# Side-chain chemistry of a nanobody interface with a PepSY domain-containing protein

The site considered here, on a PepSY domain-containing protein from Siccirubricoccus, sets apolar helix and strand surfaces among arginines and other charged residues. A binder must cover the former without burying unpaired charge on the latter. All structures and outcomes below are computed predictions, untested by experiment.

Target sequence: MRIVLTFLLLLATSALAQEPAWLTPDQVRIVLQARGFTDIEGLERQGNDFVVRQAKRYGTPVRDLRLDAVTGQPREAPLLTEAQAREMLRDRGYTEVTEIGREGDTIHLRAVREGTPTEISIDARTGVVKR

Starting nanobody: QVQLQESGGGLVQAGGSLRLSCAASGTILDINAMGWYRQAPGKEREFVATILFNGYTNYADSVKGRFTISRDNAKNTVYLQMNSLKPEDTAVYYCAVSEEVALIPRPGEAYWGQGTQVTVSS

Backbone model:
């Protein structure tokens, strides 16, 4: 009761701590497309998650994706394959991409960016690139 | 370290235009998201616009049709063209960059500029 009254009285200044700042479906679609997903079907929010019933990632069918609705980070998704990681890097301006190894969920690659050879790592769960 | 240099703020009459620029430099290799945020006095910082590495853009409803975000990948620079400015656009505008493909960075997950003041007078 008091929290609700405070929320109503403070329409300008306070929000309930229990109401997360979820991404919108349009924002999730944009993020998914940037991560290599196409043909996205059945995107909807279920609680603190977004679910995608069906999509493709770099041409490979995927089903029943589940993403954290606040961060957009995957909770349930297939790991990136080496081929998908190569395509992801090409999208980001890397060329001459060669996998040099894997450690669990981390793919290690050598590539060229702007004429400079570099070694990089990709988290196969999320697609996050690290140096 | 990542360094952000913002420019282009100032005072303008309602209906006028400004162009903000923000150049990123330093050790960041993959700038996957660049964006603009603003904070008016007494309000929380709010999202204005984001552009992802692949050119996809997203805008807050309040600026759609008036603001245009763009980036120059060769210079690691993001721009915000602000047209048809209104007094309610008055705020400190912050540039942010992220190595994550994310539209709204979590605290500590982005590099932030110091901000540039935009003041729109009636």
């Amino acid at each position: 009761m008091r929290i609700v009254l405070t929320f109503l009285l403070l329409l300008a200044t306070s929000a309930l701590a229990q109401e997360p700042a979820w991404l919108t479906p349009d924002q999730v679609r944009i993020v998914l497309q940037a991560r290599g997903f196409t043909d996205i079907e059945g995107l909807e929010r279920q609680g603190n998650d977004f679910v995608v019933r069906q999509a493709k990632r770099y041409g490979t069918p995927v089903r029943d994706l589940r993403l954290d609705a606040v961060t957009g980070q995957p909770r349930e998704a297939p790991l990136l394959t080496e081929a998908q990681a190569r395509e992801m890097l090409r999208d980001r301006g890397y060329t001459e991409v060669t996998e040099i190894g894997r450690e669990g969920d981390t793919i290690h690659l050598r590539a060229v960016r702007e004429g400079t050879p570099t070694e990089i790592s990709i988290d196969a769960r999320t697609g996050v690139v690290k140096r | 370290q990542v360094q952000l240099q913002e420019s282009g703020g100032g005072l303008v009459q309602a209906g006028g235009s400004l162009r903000l620029s923000c150049a990123a430099s330093g050790t960041i290799l993959d700038i996957n998201a660049m964006g603009w945020y603003r904070q008016a006095p007494g309000k929380e910082r709010e999202f204005v616009a984001t552009i992802l590495f692949n050119g996809y853009t997203n805008y807050a409803d309040s600026v759609k049709g008036r603001f245009t975000i763009s980036r120059d990948n060769a210079k690691n620079t993001v721009y915000l063209q602000m047209n048809s400015l209104k007094p309610e656009d008055t705020a400190v505008y912050y540039c942010a960059v992220s190595e994550e493909v994310a539209l709204i960075p979590r605290p500590g997950e982005a590099y932030w500029g110091q901000g540039t003041q935009v003041t729109v007078s009636s």

Numbering runs sequentially along each chain, without an antibody scheme. Initially, the binder's CDR2 and CDR3 loops meet the target helix spanning Gln27 to Arg35, while CDR1 reaches target Tyr94, Arg113 and Arg131. Every substitution is in the binder, and each mutant is made from and compared with the baseline, the best design so far.

## F53W and V101F

The first mutant combines F53W and V101F. Predicted binding is diminished, and no reliable pose emerges. In CDR2, Phe53 originally rests against target Ala34, Asp91 and Arg92; in CDR3, Val101 touches target Arg35 and hydrogen-bonds to it through the backbone. Both replacements add bulk, so crowding at either position is plausible.

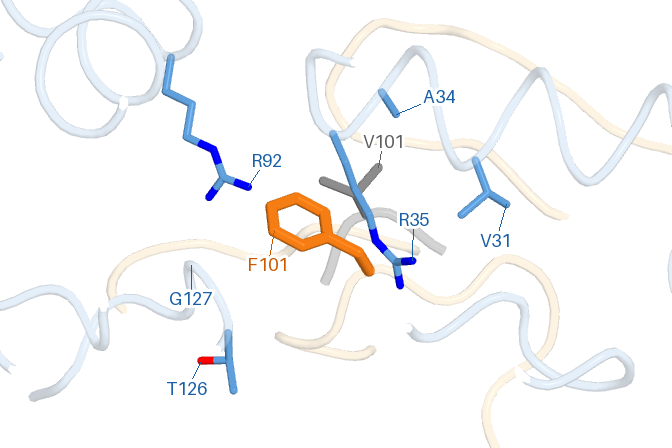
V101F near target Val31, Ala34 and Arg35, with the old side chain gray, the new one orange and target residues blue. In every panel, a dashed line is a polar contact in that particular model; the discussion ignores those that don't recur across predictions.

## L29F and N32A

With L29F and N32A in CDR1, the binder's modelled hold tightens greatly. Leu29 reaches only target Arg131, whereas Phe29 also meets Tyr94, Ile120, Val129 and Lys130. Position 32 grazes target Arg92 before and after, and binder Asp30 gains a salt bridge to that arginine. Broader apolar coverage may explain the gain, although neither substitution is isolated. Both enter the baseline.

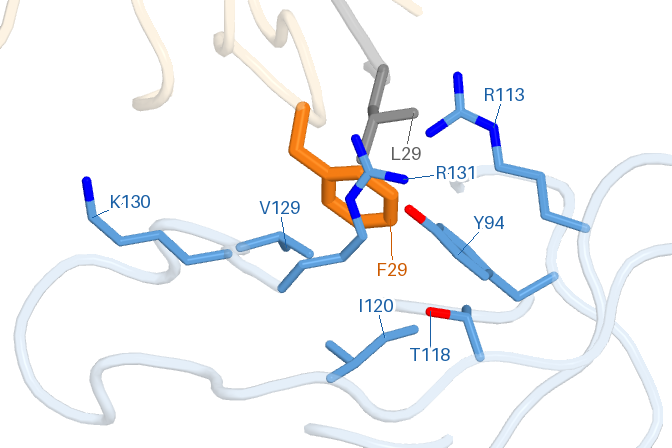
L29F beside target Tyr94, Ile120, Val129, Lys130 and Arg131.

## F29Y and I104M

Introducing F29Y and I104M is predicted to raise binding. Tyr29 retains target Tyr94, Ile120 and Arg131, exchanging Val129 and Lys130 for Arg113. In CDR3, Ile104 only brushes target Val70 and Thr71, while the more flexible Met104 reaches Leu23. Binder Asn58 also gains a hydrogen bond to target Gln27. Either substitution could be responsible, and both are carried forward.

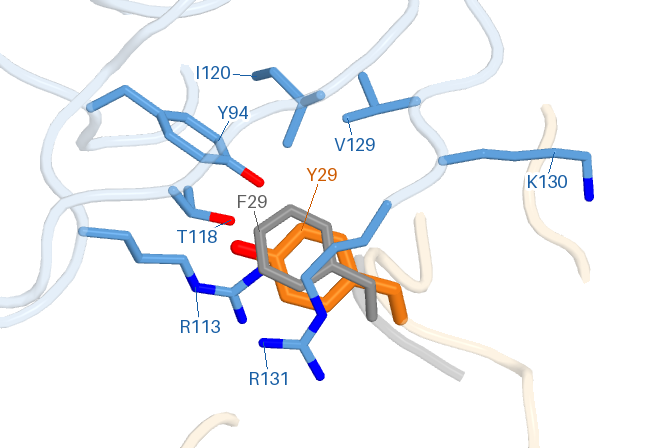
F29Y among target Tyr94, Arg113, Ile120 and Arg131.

## V101A and L103I

The V101A/L103I mutant is expected to bind far more weakly than the baseline, and it yields no dependable pose. In the baseline, Val101 covers target Val31, Ala34 and Arg35, and Leu103 covers Leu23, Gln27 and Val31. Alanine removes apolar surface and isoleucine moves a branch next to the backbone; either might spoil the fit of CDR3 against the helix.

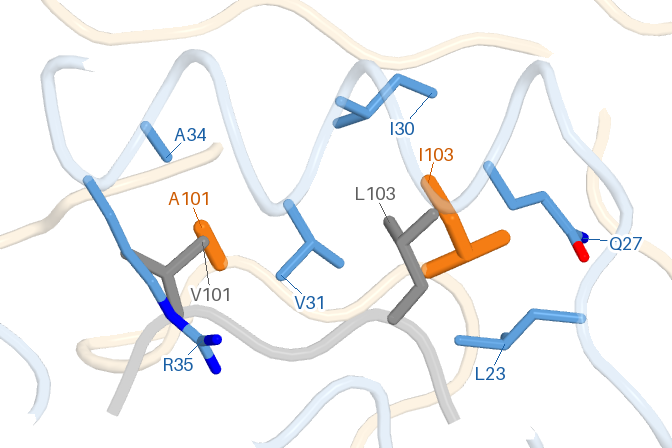
V101A and L103I facing target Leu23, Gln27, Val31, Ala34 and Arg35.

## N58F

Put simply, N58F makes the binder stick less tightly in the prediction. The Asn58 amide in CDR2 hydrogen-bonds to target Gln27, whereas phenylalanine lies against Gln27 and Ile30 with no polar group to offer. The added apolar contact apparently fails to repay the lost bond, and the baseline stands.

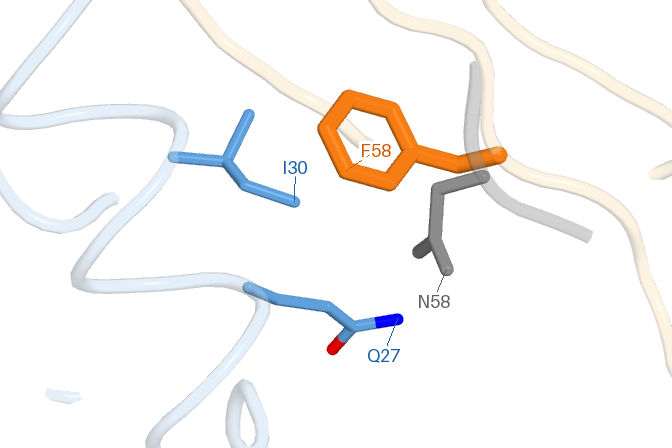
N58F next to target Gln27 and Ile30.

## F53Q

Taken alone, F53Q is predicted to bind far less tightly than the baseline. Phe53 lies against target Ala34 and Arg92. Glutamine keeps the arginine contact but replaces the packing against Ala34 with a hydrogen bond to its backbone. This suggests that a flat apolar face, able to lie along both residues, matters more here than a polar bond.

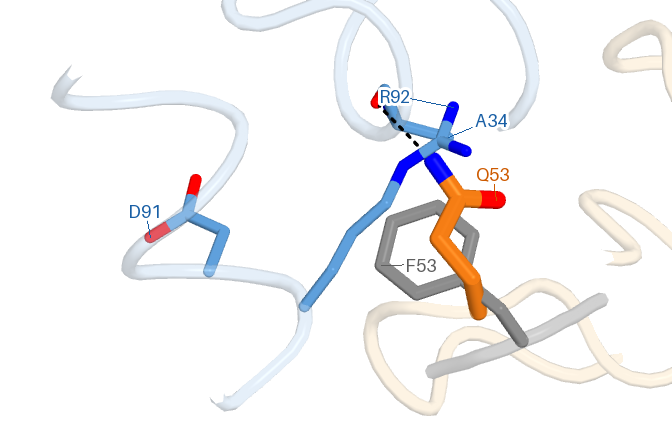
F53Q with target Ala34, Asp91 and Arg92.

## E100V and L103I

Here E100V is examined together with L103I. Computed binding is sharply diminished, with no trustworthy pose. Baseline Glu100 in CDR3 forms a salt bridge with target Arg35, hydrogen-bonds to Gln73 and touches Thr126 and Val128; valine can make neither side-chain polar interaction. L103I recurs from the other CDR3 pair that lost its pose, which makes it suspect without isolating it.

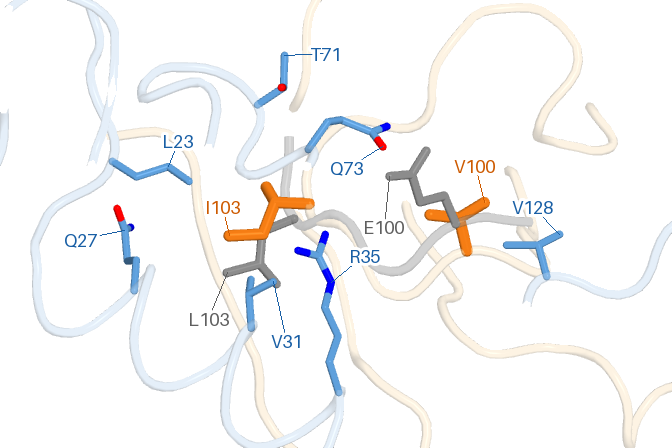
E100V and L103I with target Leu23, Val31, Arg35, Gln73 and Val128.

## F53Y and L103F

With F53Y and L103F, the predicted hold loosens greatly. Tyr53 preserves contact with target Ala34 and Arg92 and adds a hydrogen bond to the Ala34 backbone. Phe103 gives up target Leu23 for Ile30. The pose shifts, and binder Tyr29 loses target Tyr94, Arg113 and Ile120, so extra bulk at the helix may be displacing a distant loop.

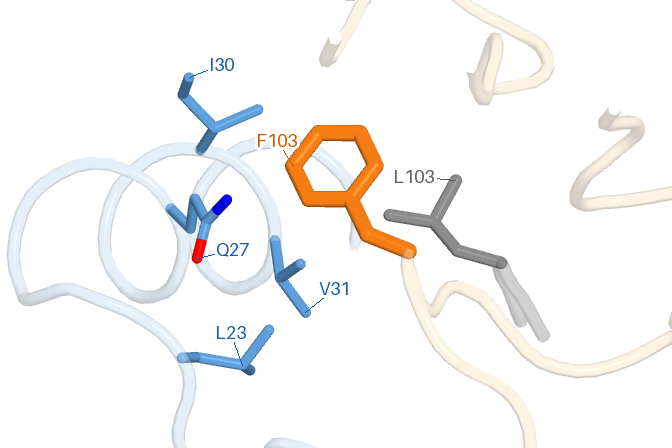
L103F against target Leu23, Gln27, Ile30 and Val31.

## P105F

Introducing P105F raises modelled binding. Pro105 in CDR3 has no persistent target contact, and phenylalanine only skims target Thr71, while binder Glu109 approaches the like-charged target Asp68. These contacts do not explain the gain; removing proline's backbone restraint may let the loop settle differently. Phe105 joins the baseline.

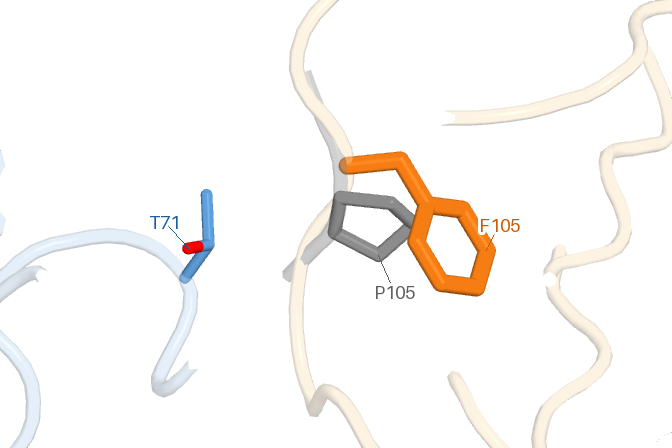
P105F near target Thr71.

## Y29F and Y56V

The Y29F/Y56V mutant is expected to bind about as well as the baseline. Tyr29, which by now contacts target Tyr94, Arg113, Ile120, Val129 and Arg131, gives way to a phenylalanine resting only on Lys130. Binder Ile28 and Asp30 gain backbone hydrogen bonds to target Arg131 and Val129, perhaps compensating. In CDR2, Val56 touches target Ile30 as tyrosine does. Neither substitution is retained.

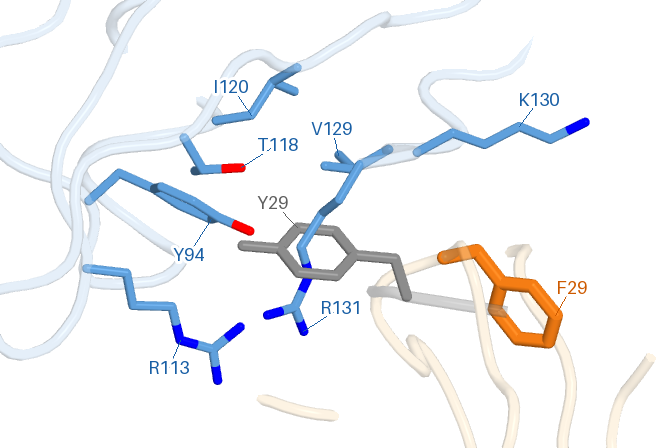
Y29F with target Tyr94, Arg113, Ile120, Lys130 and Arg131.

## N54D and Y56H

In short, N54D with Y56H leaves the binder sticking much as before in the prediction. Position 54 in CDR2 has only marginal contact with target Ala34, whether amide or acid, and His56 maintains the contact with target Ile30. Both positions seem peripheral enough to tolerate altered polarity. The baseline is kept.

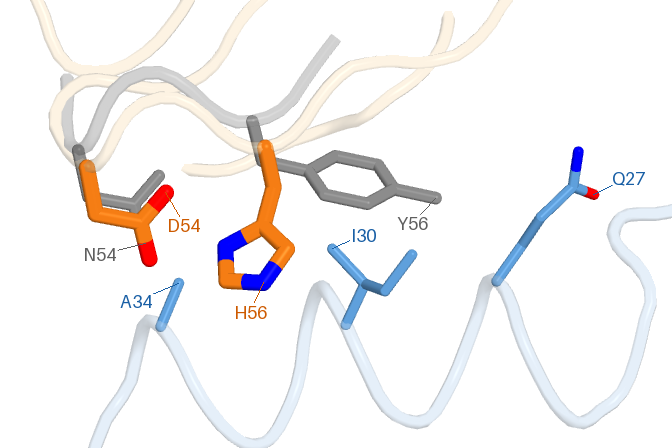
N54D and Y56H near target Gln27, Ile30 and Ala34.

## F53L and L103F

Taken together, F53L and L103F are predicted to bind less tightly than the baseline. Leu53 keeps target Arg92 but loses Ala34. Phe103 again trades target Leu23 for Ile30, while preserving the backbone hydrogen bond that Leu103 now makes with target Thr71. As in the earlier Phe103 mutant, binder Tyr29 loses target Tyr94 and Arg113, hinting that this ring disturbs the wider fit.

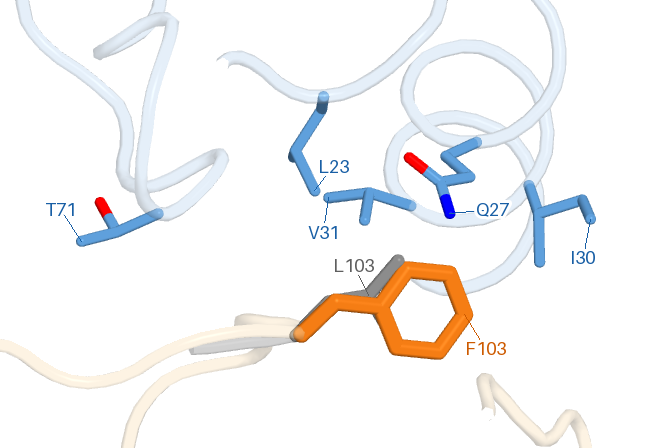
L103F beside target Leu23, Ile30, Val31 and Thr71.

## Y29I and R106E

This mutant pairs Y29I with R106E, and predicted binding is diminished. Ile29 keeps none of tyrosine's contacts steadily. In CDR3, Arg106 forms a salt bridge with target Asp68 and lies along Val70 and Thr71, though close to Arg75. Glutamate removes that like-charge pairing but also the bridge, retaining only Thr71. Either position could account for the decline.

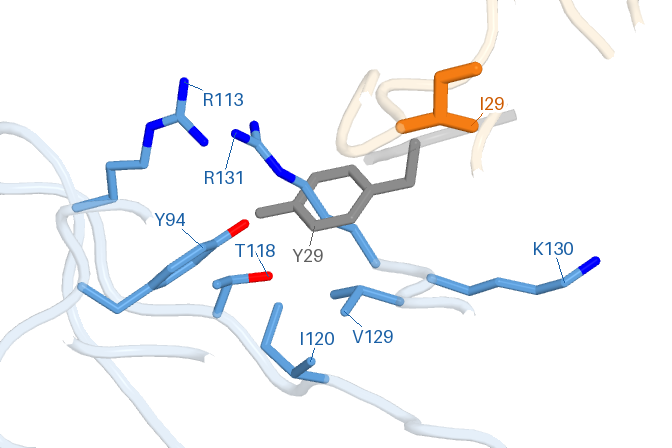
Y29I with target Tyr94, Arg113, Ile120 and Arg131.

## Y56V

With Y56V alone, the computed hold is essentially unchanged. Valine preserves the contact with target Ile30, and nothing else at the interface changes. A small apolar group therefore appears sufficient, but it offers no advantage, so Tyr56 stays.

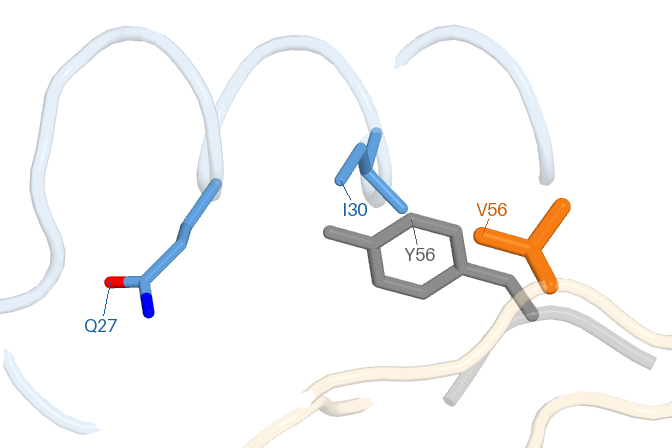
Y56V next to target Gln27 and Ile30.

## Y29F

Introducing Y29F alone is predicted to leave binding about intact. Phe29 merely grazes target Val129, Lys130 and Arg131, but the compensating backbone bonds of binder Ile28 and Asp30 reappear, and Asp30 switches its salt bridge from target Arg92 to Arg113. The hydroxyl thus seems dispensable in this background, indirectly suggesting that I104M contributed to the earlier joint gain. Tyr29 remains.

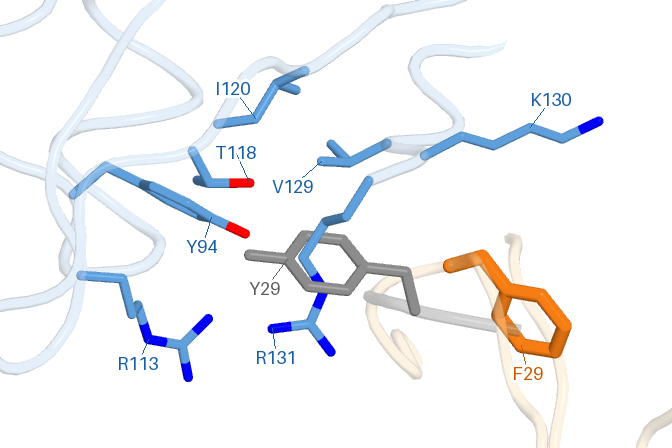
Y29F among target Tyr94, Arg113, Val129, Lys130 and Arg131.

## F53S and Y56H

The F53S/Y56H mutant is expected to bind far more weakly than the baseline. Serine loses target Ala34 and scarcely reaches Arg92, while His56 still meets target Ile30. Binder Tyr29 also loses target Arg113 and Ile120. Since histidine was tolerated alongside N54D, loss of the Phe53 ring is the likelier cause, consistent with F53Q.

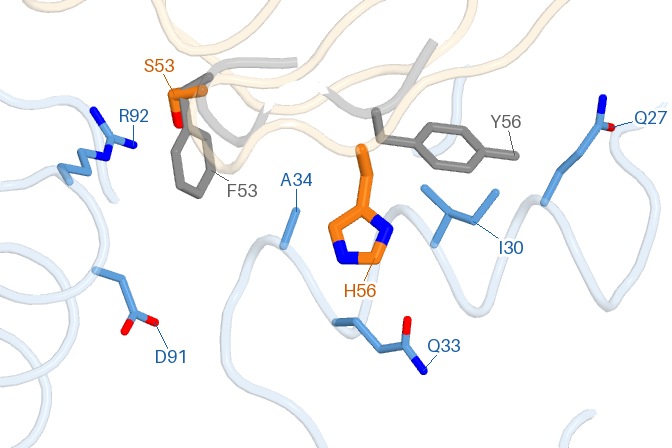
F53S and Y56H with target Ile30, Ala34, Asp91 and Arg92.

## Y29L and E100S

Put simply, Y29L with E100S leaves predicted binding about level with the baseline. Leu29 has only a glancing contact with target Arg131, but binder Ile28 now rests against that residue and Asp30 bridges to target Arg113. Ser100 exchanges contact with target Thr126 and Val128 for a hydrogen bond to Gln73. These new interactions may offset the losses, so a ring at position 29 is not indispensable here. Neither substitution is adopted.

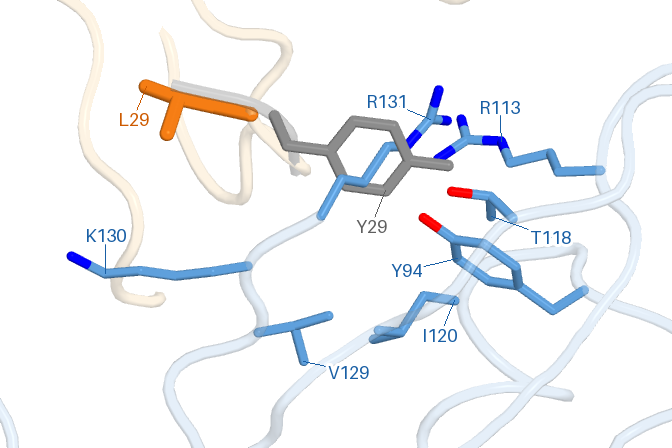
Y29L with target Tyr94, Arg113, Ile120 and Arg131.

## Y29T and F105H

Together, Y29T and F105H are predicted to bind far less tightly than the baseline. Thr29 touches and hydrogen-bonds to target Arg131 but abandons tyrosine's other partners. His105 reaches target Leu23, where phenylalanine only skimmed Thr71, and binder Asn58 loses its hydrogen bond to target Gln27. Both positions become more polar, but their effects cannot be separated, and the baseline is retained.

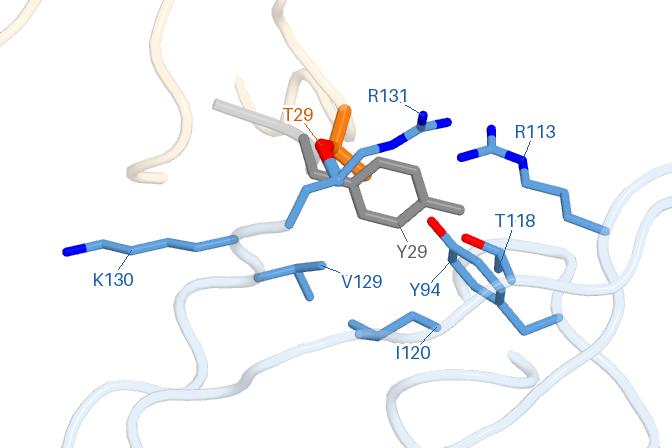
Y29T beside target Tyr94, Arg113, Ile120 and Arg131.

## The resulting design

The best design overall is the baseline established by P105F, carrying L29Y, N32A, I104M and P105F relative to the start. It is predicted to bind far better than the starting nanobody, with a confidently modelled interface.

Final sequence: QVQLQESGGGLVQAGGSLRLSCAASGTIYDIAAMGWYRQAPGKEREFVATILFNGYTNYADSVKGRFTISRDNAKNTVYLQMNSLKPEDTAVYYCAVSEEVALMFRPGEAYWGQGTQVTVSS

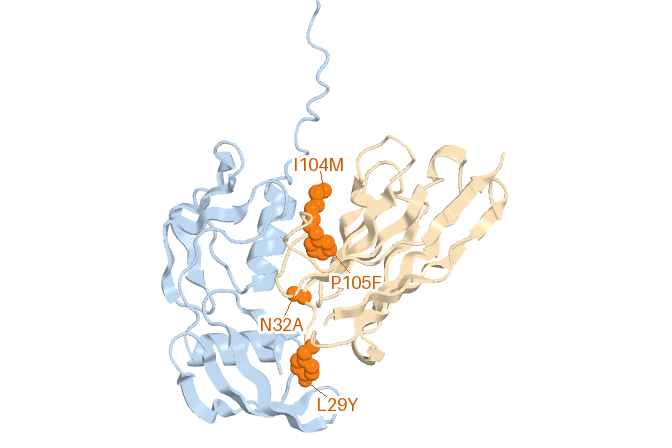
The whole final complex, with the target pale blue, the binder pale orange and side chains that differ from the start as orange spheres.

## What the target asks of a binder

The predictions favor closely fitted apolar side chains along the target helix: binder Phe53 against Ala34 and Arg92, Val101 against Val31 and Arg35, and Leu103 against Leu23, Gln27 and Val31. Every mutant altering these positions fares worse, although only F53Q is tested alone. Near target Tyr94 and Ile120, binder position 29 is served by tyrosine or phenylalanine, with leucine tolerated alongside E100S. Met104 and Phe105 are favored in CDR3, the latter for reasons its contacts leave open.

Polar partners complete the modelled interface, with binder Asn58 meeting target Gln27, and binder Asp30, Glu99 and Arg106 pairing with target Arg92, Lys130 and Asp68, respectively. Positions 54 and 56 appear permissive. The predictions argue against replacing the Phe53 ring with a polar side chain or the Asn58 amide with an apolar ring. Less certainly, since the evidence comes from pairs, they disfavor resizing positions 53 and 101, reshaping Leu103, reversing the charge at 106, and placing β-branched residues at 29 or 100.